# Tuning a nanobody against a HEPN domain protein

The target is a RiboL-PSP-HEPN domain-containing protein from Gammaproteobacteria: MILKLSNYHSVLYCATDPNRPIEKEAIAKGIELNVDDLKLAKILKECDKHLQRINEAYSDMTAFMLLTSDKYENLSKDEVQALDQYLFRFTKLQDAMGEKLFKALLGKFAENTDRLSFLDVIKKLEKYIALDIANEWHDLRKIRNQLAHEYEDDPIGMANSINLIYAKKAVIGSIYLAIKTKCDEIFSV

The starting binder is a nanobody: QVQLVESGGGLVQAGDSLRVSCAGSGFEFDFYAMGWFRQAPGKEREFVASIRTSGSTNYADSVRGRFTISRDNAESMMYLQMNSLKPEDTAVYYCAAGPEFARSLGRPEDYTYWGQGTQVTVSS

Predicted complex (target, then binder):
Amino acid sequence: MILKLSNYHSVLYCATDPNRPIEKEAIAKGIELNVDDLKLAKILKECDKHLQRINEAYSDMTAFMLLTSDKYENLSKDEVQALDQYLFRFTKLQDAMGEKLFKALLGKFAENTDRLSFLDVIKKLEKYIALDIANEWHDLRKIRNQLAHEYEDDPIGMANSINLIYAKKAVIGSIYLAIKTKCDEIFSV
Amino acid sequence: QVQLVESGGGLVQAGDSLRVSCAGSGFEFDFYAMGWFRQAPGKEREFVASIRTSGSTNYADSVRGRFTISRDNAESMMYLQMNSLKPEDTAVYYCAAGPEFARSLGRPEDYTYWGQGTQVTVSS
């Protein structure tokens, strides 16, 4: 294993304003910027925001989940808004992790990811950080894809798919935070 | 700030039962695997039990059948019910939190956050 020491921890954790660009806060605090560390810190900051919004939306949903097909068809405006935020942020977190985070982490181990399949990226990552996430990640992808293919005139199917992704809040959050925690343990200087 | 606070330790007689608790704060409790470790004087910290967010449990052989680990994710609490206590169970008991999908939960290195411990003393 080729381990690259990293300043991403300093870059990531210097930020006190979630709406301010992370590089501006790092520069103001005299933290040295490295392209790979900045890239990783930006991805983690993005993922943190998505997870925060997932948790907020989830909290707004507990009063009316789980859905029956009848309840799905009769959601109030505020209930639809909470549901849409949850689904949007869940999808965004999943995409940021799968398309950006996993590959950026493999880069820290000096892996070239350009020709790796998605499964190969996950399997290599598991070896470096000693996590067993591949099966759960695959299940998350199946559930998201099922929701994306539901017909709008099938309220039973829609309610069931929404209930599945609602039930997976702890799973996606646990995967992300396990990875972030391992990054902090392995790469902190 | 992450905090794990144990409570419920004390002095009991051999054969008695005792329940220790761990309150978690400053993190999303239901995203973490939890564990109990113990350390007797002059010995290394040893694994007692672990519980994943799903409720899946694992126990050290020395406590299997006598101890029961549980968690309440809604209240951010973990528990260890200790039955049929023996003098050999005398130790400081530590609550720990670690990555849910860690390949192993049986070693102290598998955990990220630790409590300060609660003393359990079992007299003959």

The site is mostly helical, taking in target residues Leu51, Asn55, Glu126, Ile133, Glu136 and much of the stretch from Lys169 to Glu185, plus a loop at Ala130 to Asp132. The nanobody meets it with CDR1 and CDR3. Numbering is sequential along each chain, with no antibody scheme applied. All structures and outcomes here are computed, and none has been tested experimentally.

1. What do p.Glu100Met and p.Ala102Leu do in CDR3? Glu100 rests against target Ser174, while Ala102 grazes target Ala130 and Leu131. Predicted binding is stronger, and this mutant becomes the working design. Met100 keeps the Ser174 contact, Leu102 also brushes target Lys182, and binder Pro99 now reaches target Thr181. Added nonpolar surface may help, though neither swap can be credited alone.

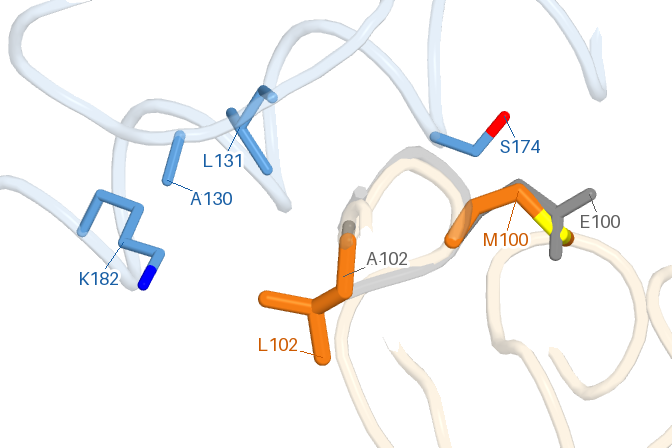
The swaps p.Glu100Met and p.Ala102Leu near target Leu131, Ser174 and Lys182, with old side chains gray, new ones orange and target residues blue. Each close-up shows one of several predicted models, with close polar atoms joined by dashes; the text follows the consensus of the predictions, so the two can differ.

2. How does p.Phe31Leu fare in CDR1? Phe31 lies against target Leu51, Lys169, Ala170, Gly173 and Leu177. The swap is predicted to destabilize the complex and is dropped. The mutant cannot be placed reliably, but leucine probably covers this patch less fully than a flat ring.

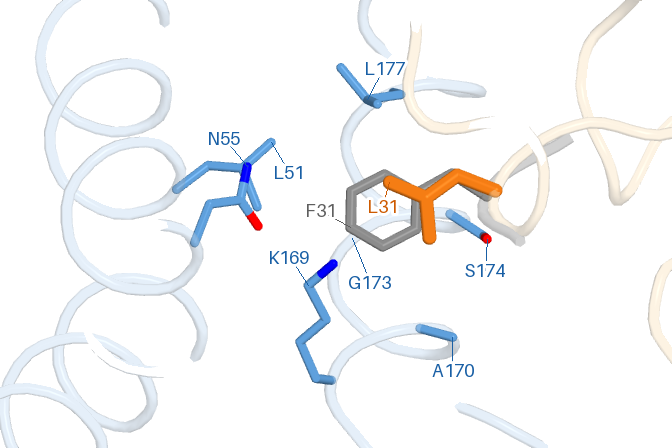
The swap p.Phe31Leu near target Leu51, Gly173 and Leu177.

3. What about p.Tyr32Gly with p.Leu102Phe? Tyr32 lightly touches target Leu177, and Leu102 skims target Ala130, Leu131 and Lys182. The calculation strongly disfavors the pair, leaving the working design unchanged. With no dependable pose, the cause is unclear: glycine may loosen CDR1, or phenylalanine may fit badly.

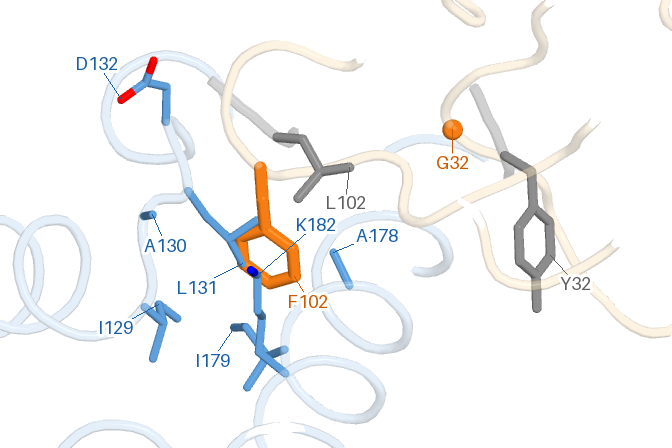
The mutant with p.Leu102Phe and p.Tyr32Gly, overlaid on the earlier pose near target Ala130, Leu131 and Lys182.

4. How does p.Leu102Pro compare, replacing that same lightly engaged leucine? It is a poorer predicted binder and is set aside. Its position on the target is uncertain. Proline restricts the backbone and lacks an amide hydrogen, which could disturb the neighboring CDR3 contacts.

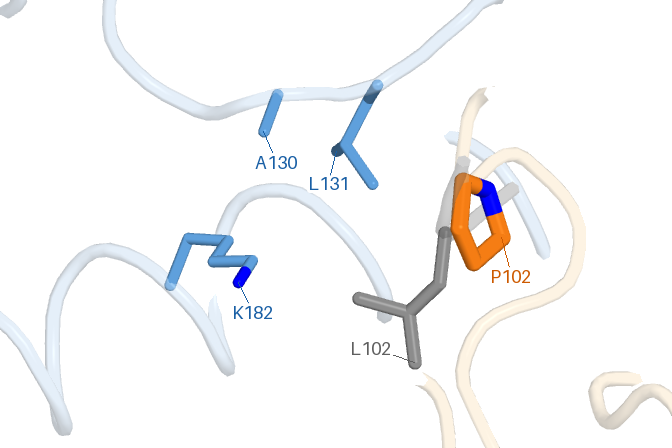
The swap p.Leu102Pro beside target Ala130, Leu131 and Lys182.

5. What happens with p.Phe31Ile and p.Pro99Leu? Phe31 covers the patch around target Gly173, and Pro99 meets target Ala178 and Thr181. Predicted binding is much weaker, so neither is kept. No trustworthy arrangement emerges. Losing the aromatic ring, losing proline's hold on the loop's shape, or both could be responsible.

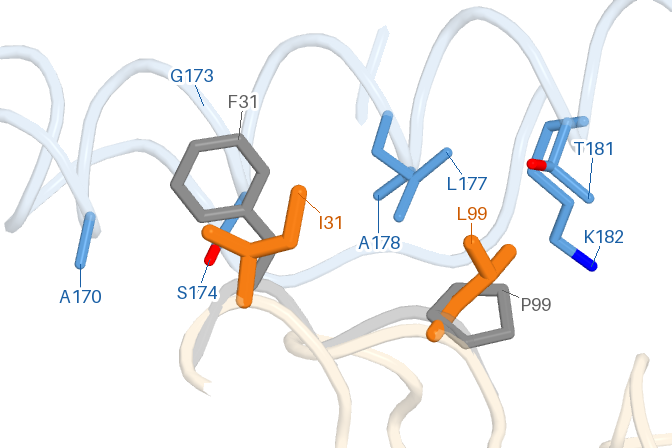
The swaps p.Phe31Ile and p.Pro99Leu near target Gly173, Leu177, Ala178 and Thr181.

6. What does p.Met100Tyr do where methionine leans on target Ser174? It is predicted to destabilize the complex severely, and Met100 stays. The docking is unresolved. Since glutamate and methionine both fit here, a rigid ring may be too bulky this close to the helix.

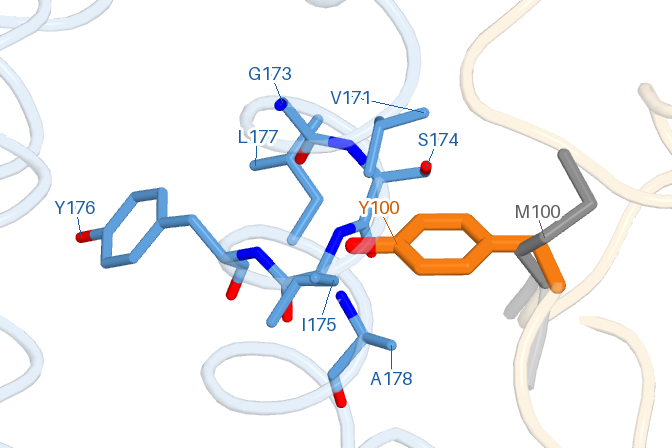
The swap p.Met100Tyr, overlaid on the earlier pose near target Ser174 and Ile175.

7. What follows from p.Pro99His with p.Arg103Leu? Pro99 touches target Ala178 and Thr181. Arg103 lies against target Ala130, forms a salt bridge with target Asp132 and hydrogen-bonds to the backbone of target Glu126. This mutant is a far poorer predicted binder and is discarded. It has no reliable pose. Leucine cannot make arginine's polar bonds, a plausible cost, although the proline swap may contribute too.

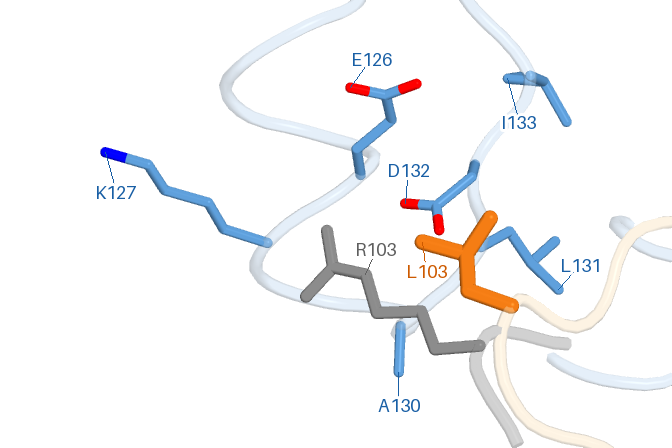
The swap p.Arg103Leu, overlaid on the earlier pose near target Glu126, Ala130 and Asp132.

8. How do p.Glu28Val and p.Phe31Ile play out in CDR1? Glu28 makes a salt bridge with target Lys169, which Phe31 also touches. The pair is heavily disfavored by the calculation and goes no further. Its binding mode is undefined, but removing both a charge partner and a ring probably leaves CDR1 little grip.

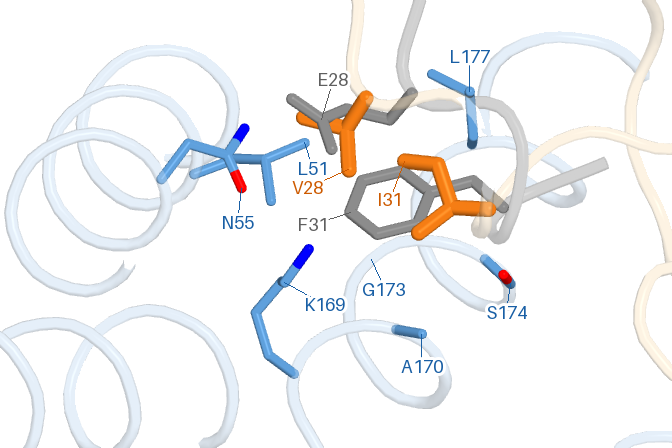
The swaps p.Phe31Ile and p.Glu28Val near target Leu51, Lys169 and Leu177.

9. What if p.Phe31Leu comes with p.Phe101Tyr? Phe31 spans target Leu51 to Leu177 across neighboring helical surfaces. Phe101 nestles among target Leu131, Ile133, Glu136, Ser174 and Ile175, with a backbone hydrogen bond to target Asp132. Predicted binding is about the same, and the working design stands. Leu31 touches target Ala170, Gly173, Ser174 and Leu177 but misses Leu51 and Lys169, while Tyr101 keeps most of phenylalanine's contacts. Because p.Phe31Leu alone was disfavored, tyrosine may be compensating, though the contacts don't show how.

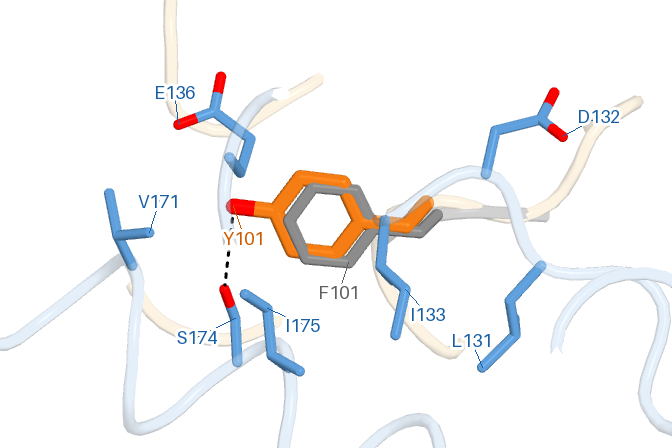
The swap p.Phe101Tyr among target Asp132, Ile133, Glu136, Ser174 and Ile175.

10. Where do p.Glu28His and p.Phe101Ile lead? Glu28 pairs with target Lys169, and Phe101 occupies the pocket by target Ile133 and Ile175. Predicted binding falls sharply, and both swaps are abandoned. The mutant finds no convincing placement. Histidine gives up the negative charge and isoleucine may fill the pocket poorly, but their effects cannot be separated.

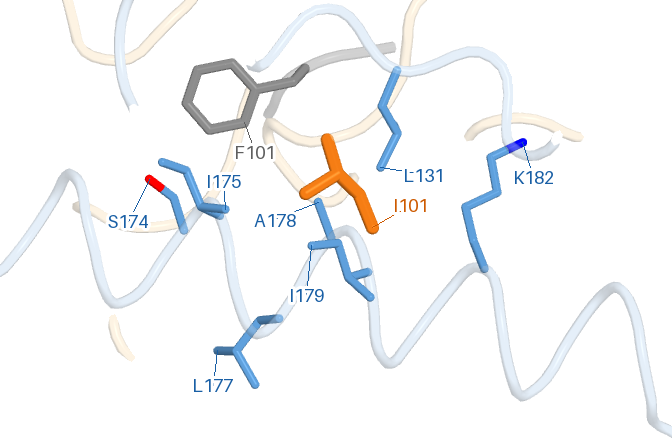
The swap p.Phe101Ile, overlaid on the earlier pose near target Leu131, Ser174 and Ile175.

11. What does p.Phe31Tyr do to the ring touching target Leu51, Lys169, Ala170, Gly173 and Leu177? It is predicted to stabilize the complex greatly and gives the new working design. Tyr31 retains those contacts, adds target Ser174 and hydrogen-bonds to target Asn55. Binder Asp30 also gains a salt bridge with target Lys169, and binder Leu102 settles against target Leu131. The likely advantage is that the ring still covers the patch while its hydroxyl finds a polar partner at the edge.

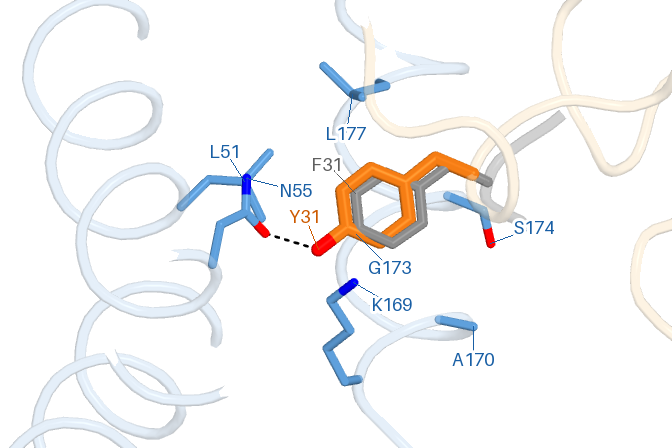
The swap p.Phe31Tyr near target Leu51, Asn55, Lys169 and Leu177.

12. How about p.Tyr31Ile with p.Asp110Lys? Tyr31 holds the patch and the bond to target Asn55, while Asp110 in CDR3 just reaches target Lys182 and Glu185. The calculation disfavors this mutant by a wide margin, so it is dropped. Its pose is unreliable. Losing the ring and hydroxyl is a likely cause, though isoleucine never appears here without another swap.

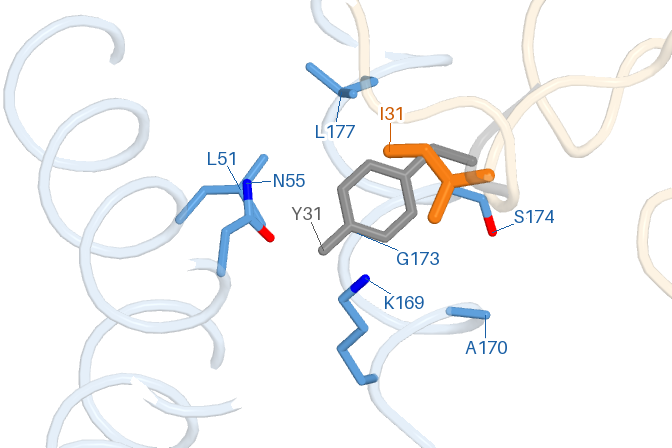
The swap p.Tyr31Ile, overlaid on the earlier pose near target Leu51, Asn55 and Leu177.

13. What comes of p.Phe101Gln, at the ring lodged among target Ile133, Glu136, Ser174 and Ile175? Predicted binding is far weaker, and the swap is not retained. No clear pose results. A flexible, polar side chain probably complements the two isoleucines less well than a ring does.

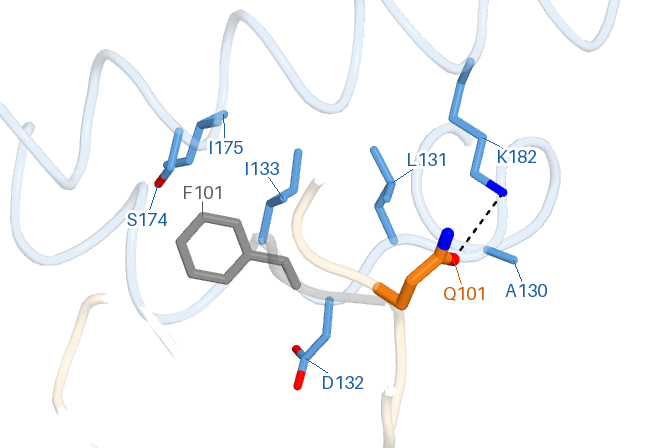
The swap p.Phe101Gln near target Asp132, Ile133, Ser174 and Ile175.

14. What is the effect of p.Phe101Tyr with p.Leu102Arg? Phe101 sits in that same pocket, and Leu102 rests on target Leu131. The mutant is a better predicted binder and takes over as the working design. Tyr101 keeps the pocket contacts and the backbone bond to target Asp132, adding a hydrogen bond to target Ser174. Arg102 forms a salt bridge with target Glu185, although it lies near the like-charged target Lys182. Either new polar link could account for the gain.

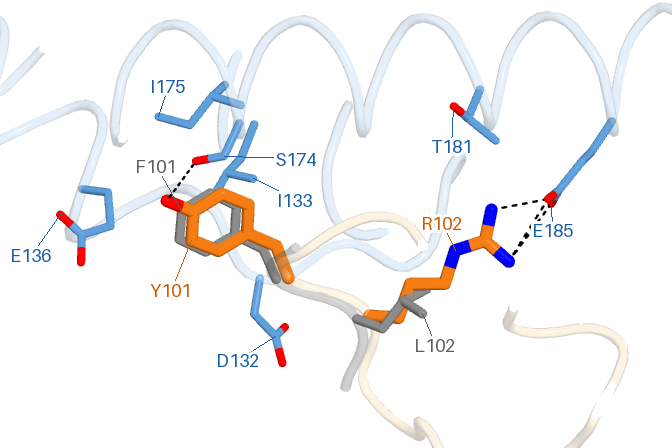
The swaps p.Phe101Tyr and p.Leu102Arg near target Ile133, Ser174 and Glu185.

15. How do p.Thr53Phe and p.Tyr101Gln fare? Thr53 in CDR2 has no steady contact with the target, while Tyr101 fills the pocket and bonds to target Ser174. The pair is predicted to destabilize the complex and is not adopted. Phe53 reaches target Ala170, while binder Asp30 loses touch with it. Gln101 stays in the pocket and hydrogen-bonds to target Glu136 and Ser174. Those bonds may not repay the loss of the ring, though Phe53 could share the blame.

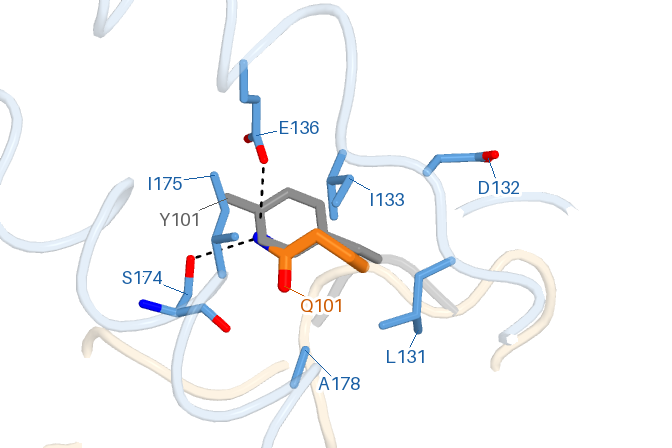
The swap p.Tyr101Gln among target Ile133, Glu136, Ser174 and Ile175.

The best design overall is mutant 14, which carries p.Phe31Tyr, p.Glu100Met, p.Phe101Tyr and p.Ala102Arg relative to the start. It is a far better predicted binder, with a confidently modelled interface.

Its sequence is: QVQLVESGGGLVQAGDSLRVSCAGSGFEFDYYAMGWFRQAPGKEREFVASIRTSGSTNYADSVRGRFTISRDNAESMMYLQMNSLKPEDTAVYYCAAGPMYRRSLGRPEDYTYWGQGTQVTVSS

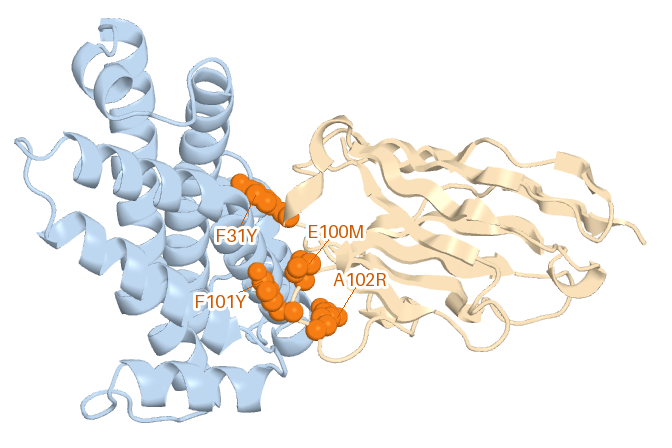
The whole final complex, with the target pale blue, the binder pale orange and side chains that differ from the start as orange spheres.

So what does this target want? The predictions favor aromatic rings at binder positions 31 and 101. Tyrosine at 31 has the clearest support, covering the patch around target Gly173 and Leu177 while bonding to target Asn55. At 101, phenylalanine or tyrosine suits the pocket by target Ile133 and Ile175, with the backbone bonded to target Asp132.

Around these rings, the favored design matches charges: binder Glu28 and Asp30 with target Lys169, binder Arg103 with target Asp132, and binder Arg102 with target Glu185. It also keeps Tyr32, Pro99 and a flexible Met100 against the helix bearing target Ser174. The evidence for these supporting positions comes mostly from paired swaps, so it is less firm.

The calculations argue against leucine or isoleucine at 31, glutamine or isoleucine at 101, tyrosine at 100 and proline at 102. Mutants that replace binder Glu28, Tyr32, Pro99 or Arg103 are also disfavored, though each carries a second swap.